Interviewer: Our target is HypC, a bacterial protein that helps hydrogenases mature.

Target sequence: MCLGIPGKVVETYREHDVLMGKVSFAGVARRVCLEHVPDARPGDYVLVHVGFALSRIDEDEARRVFEFLEQMDQLGELEDGAPRAGERPPPTAPAP

Starting minibinder, our first incumbent: SKEEMLEQAMRIAKRDMHAILNIWYNLAQRKLKDPKAKEEAKEAHKIVSKAIEENMPKVKSFKDLKKLVKAFEKVLEKLFEELLEKVKAQQ

This is the structural model for those sequences.
Amino acid sequence: MCLGIPGKVVETYREHDVLMGKVSFAGVARRVCLEHVPDARPGDYVLVHVGFALSRIDEDEARRVFEFLEQMDQLGELEDGAPRAGERPPPTAPAP
Amino acid sequence: SKEEMLEQAMRIAKRDMHAILNIWYNLAQRKLKDPKAKEEAKEAHKIVSKAIEENMPKVKSFKDLKKLVKAFEKVLEKLFEELLEKVKAQQ
């Protein structure tokens, strides 16, 4: 699984002969290089890291990556301090 | 275990950082026309690759891993913007 953030391609365009896309992340669009996934189309999901689309992914894959990233972020918070009162911490180990 | 999850996350992060760096490098080699600029990209690739390998063993927590990934992201953002400026200047 990659560390990229899932996003939805809104449109594609060329910027000085580099294939780019406007990619939406939870409603906020960002400029992304699509040269590694030149077949990406508006409506496709892509996995993005550091402004580069790494691969096209489907909606189920996007959800799984997002869940993994949230789990990693919450584990980092637990290592920094105690969980907040009234909030369940995420599992720290794989389910049996 | 938590230790096993950290080790897996570190392996995934290292693989992905190298993959992204290679994507940037291949784009640079395809789009840059000046041989000197191509050589500079090759040196940048070596430097960042080495930094990943030297810093990953220093990671002891998910917080450390997050910091390393963020530092890499900043380096890559700068490399990509510089690449776009160089490609623009070639036109």

Where does the binder sit?

Designer: Its first and third helices cover the target's strands around H49 and F52, along with nearby loops and a helix. All the structures and outcomes here are a model's predictions, plausible but unmeasured.

Interviewer: Take K2→Y/I20→Y/E73→F. Binder K2 grazes target E79, I20 rests on target H49 and L54, and E73 meets target V50 and hydrogen-bonds to H49. Is predicted binding lower or higher afterward?

Designer: Far lower, so the start stays. The binder has no reliable placement. Added rings may crowd the H49 region, but no single substitution can be blamed.

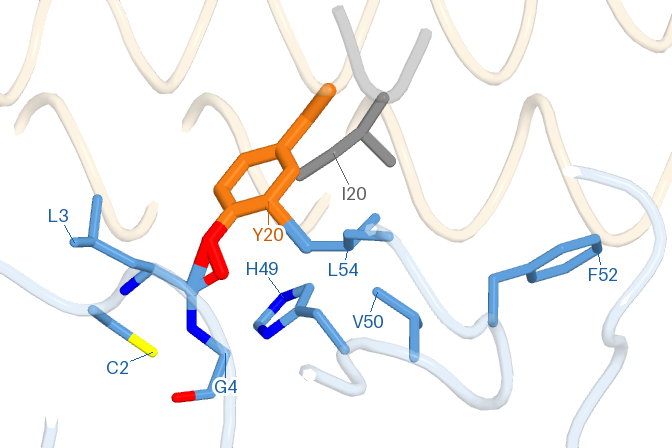
Binder I20→Y is shown near target H49, V50, F52 and L54, with the old side chain gray, the new orange and target residues blue. In every panel, a dashed line is a polar contact in that particular model; only those that persist from model to model count as bonds in the text.

Interviewer: Binder V69 skims target L3 and H49, and V87 skims target H16 and V18. I claim V69→D/V87→L is a better predicted binder. Agree or disagree?

Designer: Agree, it should bind far better, and it becomes the incumbent. D69 hydrogen-bonds to target H49 as binder E73 lets go of it, while L87 remains peripheral. Aspartate may be a better-placed partner for the histidine, though neither substitution is isolated.

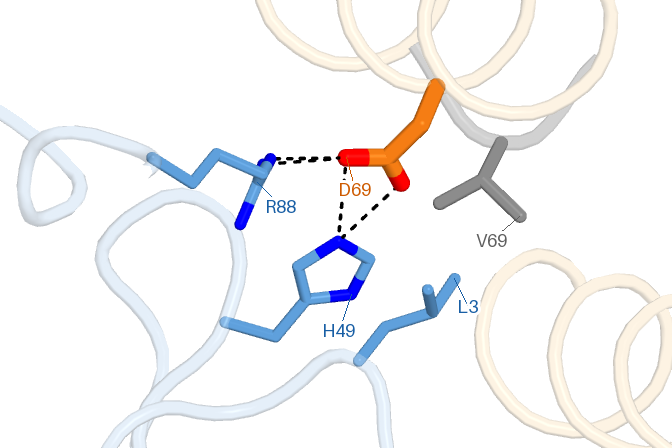
Binder V69→D is shown with target L3 and H49.

Interviewer: Binder I20 now contacts target H49, V50, F52 and L54, D69 has that hydrogen bond, and E77 has no stable partner. Does I20→F/D69→W/E77→F sacrifice predicted strength?

Designer: Yes, a great deal is sacrificed in the model, and the incumbent stays. No dependable pose emerges. Losing the aspartate while adding bulk near target H49 is a plausible cause.

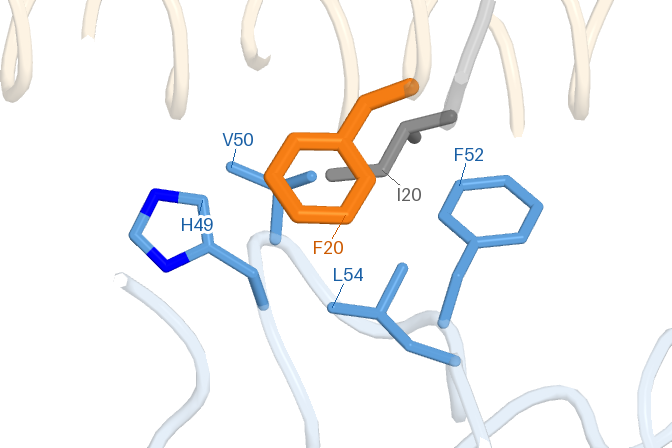
Binder I20→F is shown with target H49, V50, F52 and L54.

Interviewer: In the binder's first helix, D16 brushes target L3 and L54. Rate D16→M as positive, negative or null for predicted affinity.

Designer: Null, most likely, so it isn't kept. Methionine settles against target L3, H49 and L54, but contacts with target V18 and M72 lapse elsewhere, perhaps cancelling the benefit.

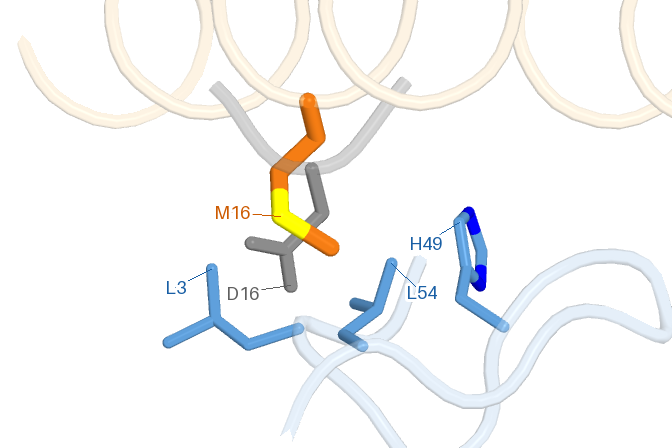
Binder D16→M is shown with target L3, H49 and L54.

Interviewer: Binder W24 leans on target F52, and binder F72 on target V50. Is W24→F/F72→Y a gain or a loss for modelled binding?

Designer: Seemingly a wash, and the incumbent stands. Both new rings keep the same partners, suggesting that either aromatic serves at each position.

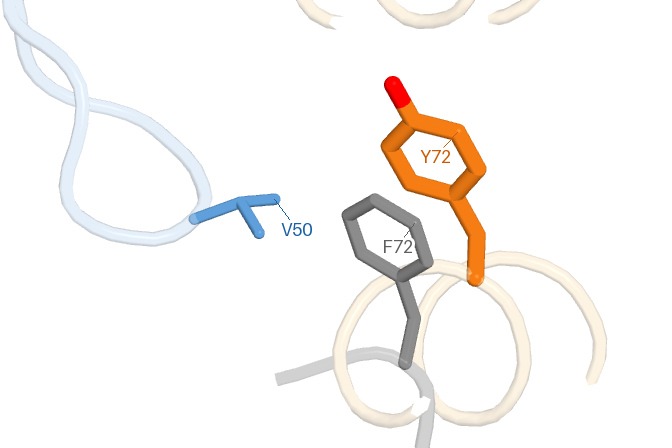
Binder F72→Y is shown with target V50.

Interviewer: Binder L27 lies against target V18 and E35, while K63 just reaches target D80. Should we expect L27→Y/K63→R to bind worse than the incumbent?

Designer: Yes, far worse by prediction, so both are dropped. Y27 hydrogen-bonds to the backbone of target H16, and R63 contacts target D80. But the pose moves, separating binder W24 from target F52 and breaking binder R30's salt bridge to target E35. Tyrosine may be too bulky here, though arginine could contribute.

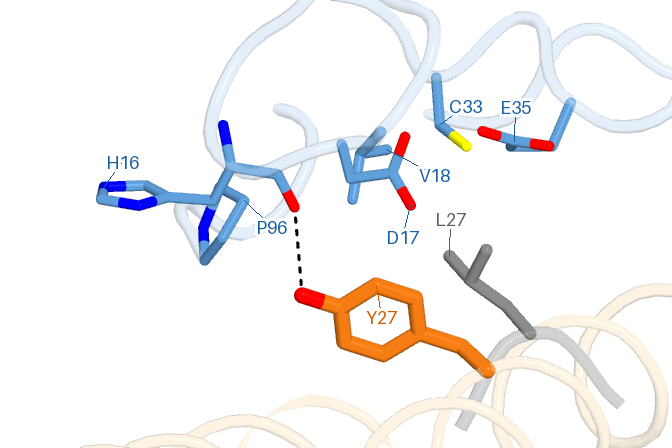
Binder L27→Y is shown with target H16, V18 and E35.

Interviewer: Binder K2, at the start of the first helix, touches target E79. Is computed binding lower or higher after K2→P?

Designer: Essentially the same, and lysine stays. Proline makes no lasting target contact, so that touch probably matters little.

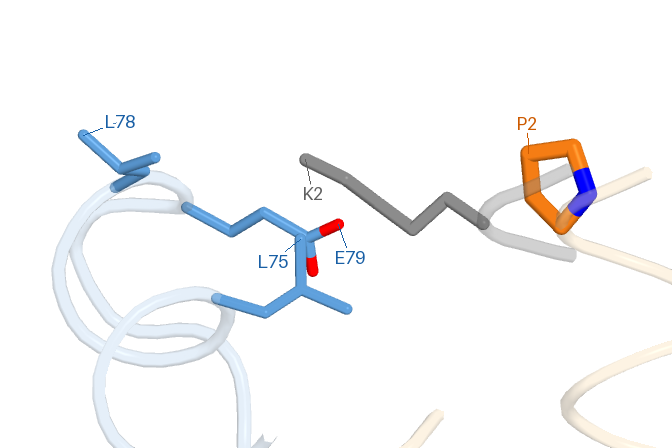
Binder K2→P is shown with target L75, L78 and E79.

Interviewer: Binder E73, in the third helix, sits against target V50. Suppose I claim E73→V improves predicted binding.

Designer: I disagree; it should bind worse, so glutamate stays. Valine still meets V50, while binder F62 loses target M72. The local contacts don't explain the drop, though valine's poor fit to helices might.

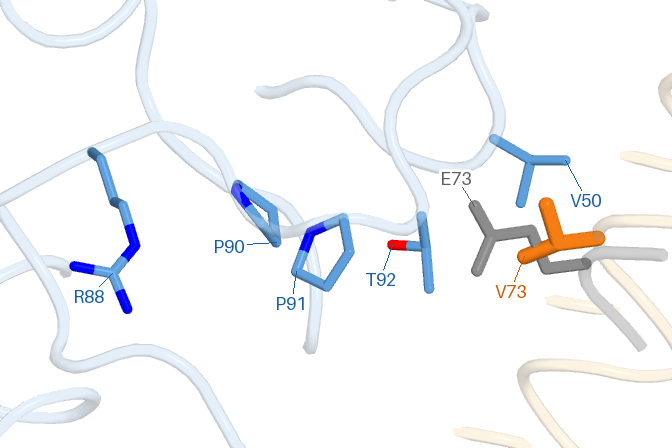
Binder E73→V is shown with target V50 and T92.

Interviewer: Binder I20 still lies against target H49, V50, F52 and L54. Does I20→S sacrifice predicted strength?

Designer: No, modelled strength improves greatly, making this the incumbent. Serine hydrogen-bonds to target H49 and still touches F52. Binder M5 and Q8 also reach target F68, and K2 forms a salt bridge with target E79. A small polar side chain probably suits the histidine and lets the first helix settle.

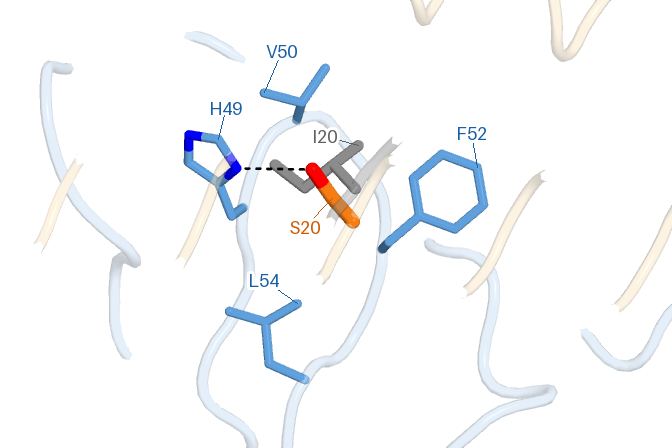
Binder I20→S is shown with target H49, V50, F52 and L54.

Interviewer: Binder Q8 meets target F68, K67 has no regular partner, and L76 covers target V50 and F52. How do you rate Q8→Y/K67→Q/L76→M for predicted affinity?

Designer: Null, most likely, and the design is set aside. Y8 and M76 keep their predecessors' partners and Q67 finds none, so the interface seems to gain nothing.

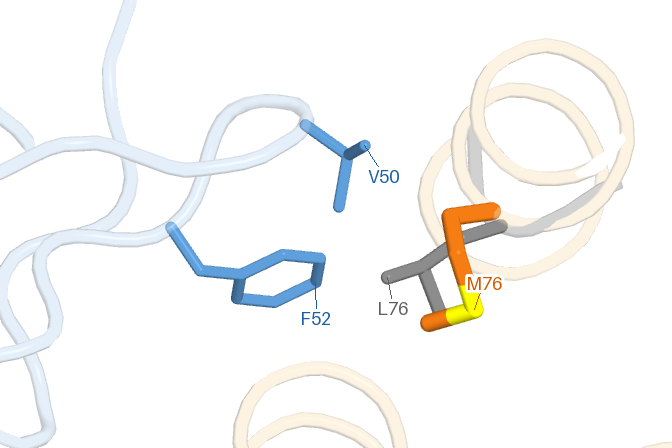
Binder L76→M is shown with target V50 and F52, the old binder laid onto the new pose.

Interviewer: S61, in a binder loop, grazes target E79. In your view, is S61→R a predicted gain or loss?

Designer: Seemingly neither, so serine stays. Arginine lies against E79, but binder K2 loses its salt bridge to that residue, possibly an even trade.

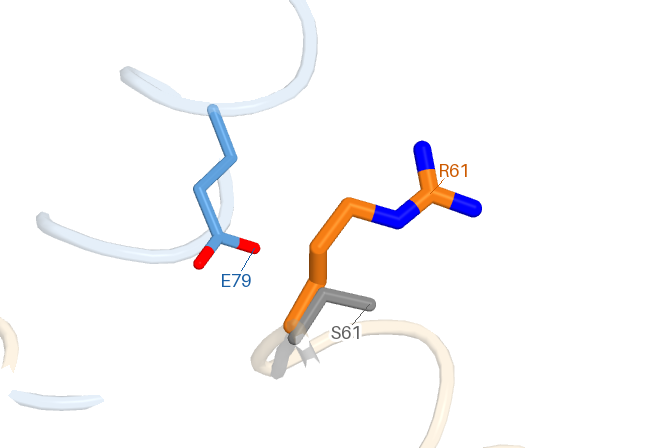
Binder S61→R is shown with target E79.

Interviewer: Binder D16 now hydrogen-bonds with target G4 and H49 and touches L54. Binder L27 meets target V18 and E35, and L76 meets target V50 and F52. Is D16→H/L27→M/L76→M expected to bind worse?

Designer: No, it should bind better, and all three enter the incumbent. Binder H16 and M76 preserve the old contacts, while M27 reaches target C33, E35 and F52. Binder S20 leaves target F52 but adds a hydrogen bond to the backbone of H49. Flexible methionine may fit position 27 well, but the credit belongs to the set.

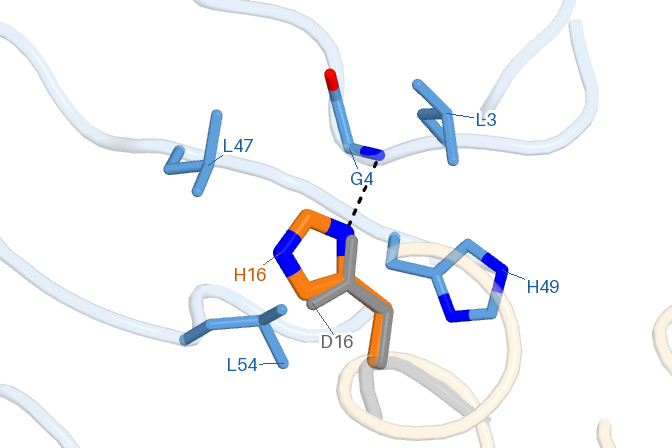
Binder D16→H is shown with target G4, H49 and L54.

Interviewer: Binder K66 brushes target C2, and L84 rests on target V18. My claim is that K66→Q/L84→M binds better in the model. Agree?

Designer: Disagree; it's predicted to be about equal, and neither is kept. Q66 remains marginal. M84 adds target E15 and H16, but binder M27 loses target F52 and K31 its salt bridge to target D17, which may offset that.

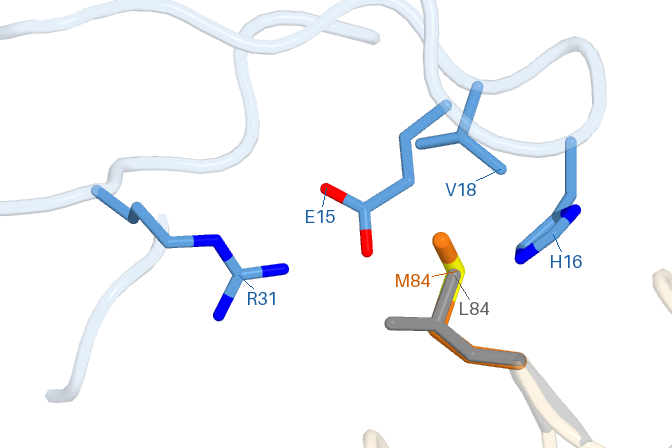
Binder L84→M is shown with target E15, H16 and V18.

Interviewer: Binder F62 spans M72, L75, G76 and E79 on the target's helix. Does F62→L cost predicted strength?

Designer: No, computed strength is preserved, and the incumbent stays. Leucine retains target M72 and the hydrogen bond from its own backbone to E79, so the ring's wider reach seems dispensable.

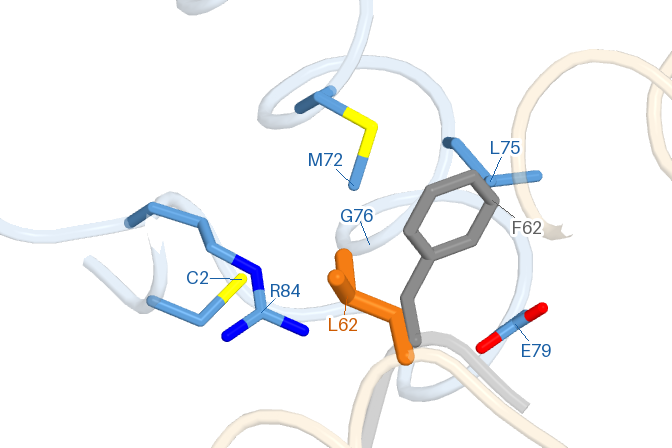
Binder F62→L is shown with target M72, L75, G76 and E79.

Interviewer: Binder L87 only skims target H16 and V18. Is L87→Q positive, negative or null for modelled affinity?

Designer: Null, most likely, so leucine stays. Glutamine hydrogen-bonds to the backbone of target H16, but at the interface's edge this may merely replace a bond to water.

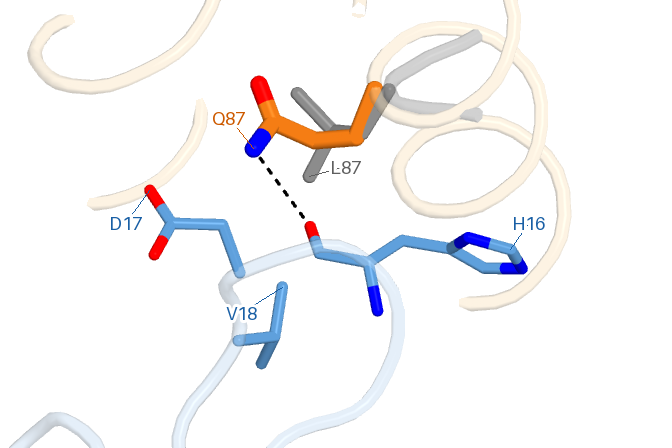
Binder L87→Q is shown with target H16, D17 and V18.

Interviewer: Binder S20 hydrogen-bonds to both the side chain and backbone of target H49, and S61 grazes target E79. Is S20→H/S61→N a gain or a loss for predicted binding?

Designer: Seemingly a loss, so neither is kept. H20 retains those bonds and touches target V50 and F52, while N61 has no stable partner. However, binder H16 loses its backbone hydrogen bond to target H49, and binder M17 and F72 slip off target H49 and V50, respectively. The larger ring may displace its neighbours, though its effect isn't isolated.

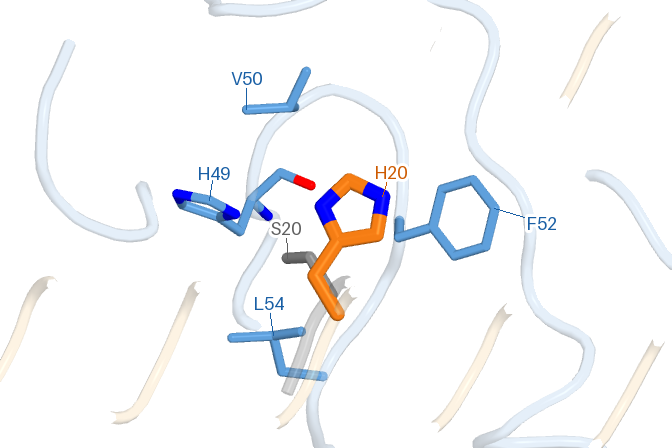
Binder S20→H is shown with target H49, V50, F52 and L54.

Interviewer: Which design comes out best?

Designer: The one carrying D16→H/I20→S/L27→M/V69→D/L76→M/V87→L. It has a confidently modelled interface and is predicted to bind far better than the start.

Its sequence: SKEEMLEQAMRIAKRHMHASLNIWYNMAQRKLKDPKAKEEAKEAHKIVSKAIEENMPKVKSFKDLKKLDKAFEKVMEKLFEELLEKLKAQQ

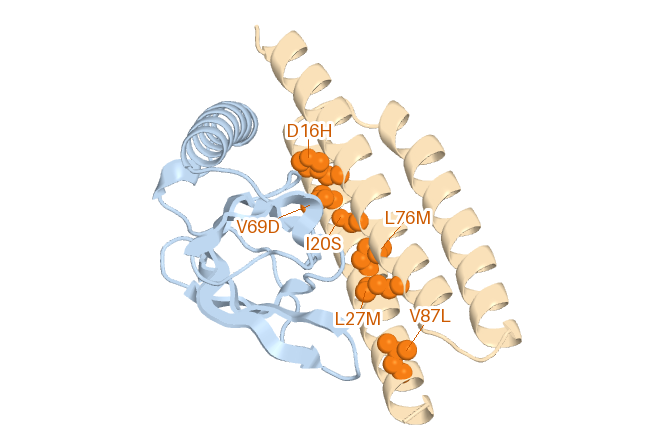
The whole final complex is shown with the target pale blue, the binder pale orange and side chains differing from the start as orange spheres.

Interviewer: So what does this target want from a binder?

Designer: The predictions favor small polar partners for target H49: serine at binder position 20, the clearest single effect, and probably aspartate at 69. Around them, they favor hydrophobic cover for target V50 and F52, supplied by binder I23, W24, M27, F72, M76 and F80. On one flank, binder R30, K31 and E81 pair with opposite charges on the target. On the other, binder M5 and a hydrophobic residue at 62 meet the target's helix.

They argue against valine in place of binder E73 and, less certainly because the substitutions come in groups, against rings at binder positions 20, 27 and 69. Extra contacts at the rim bring little predicted benefit compared with an uncrowded, hydrogen-bonded fit around target H49.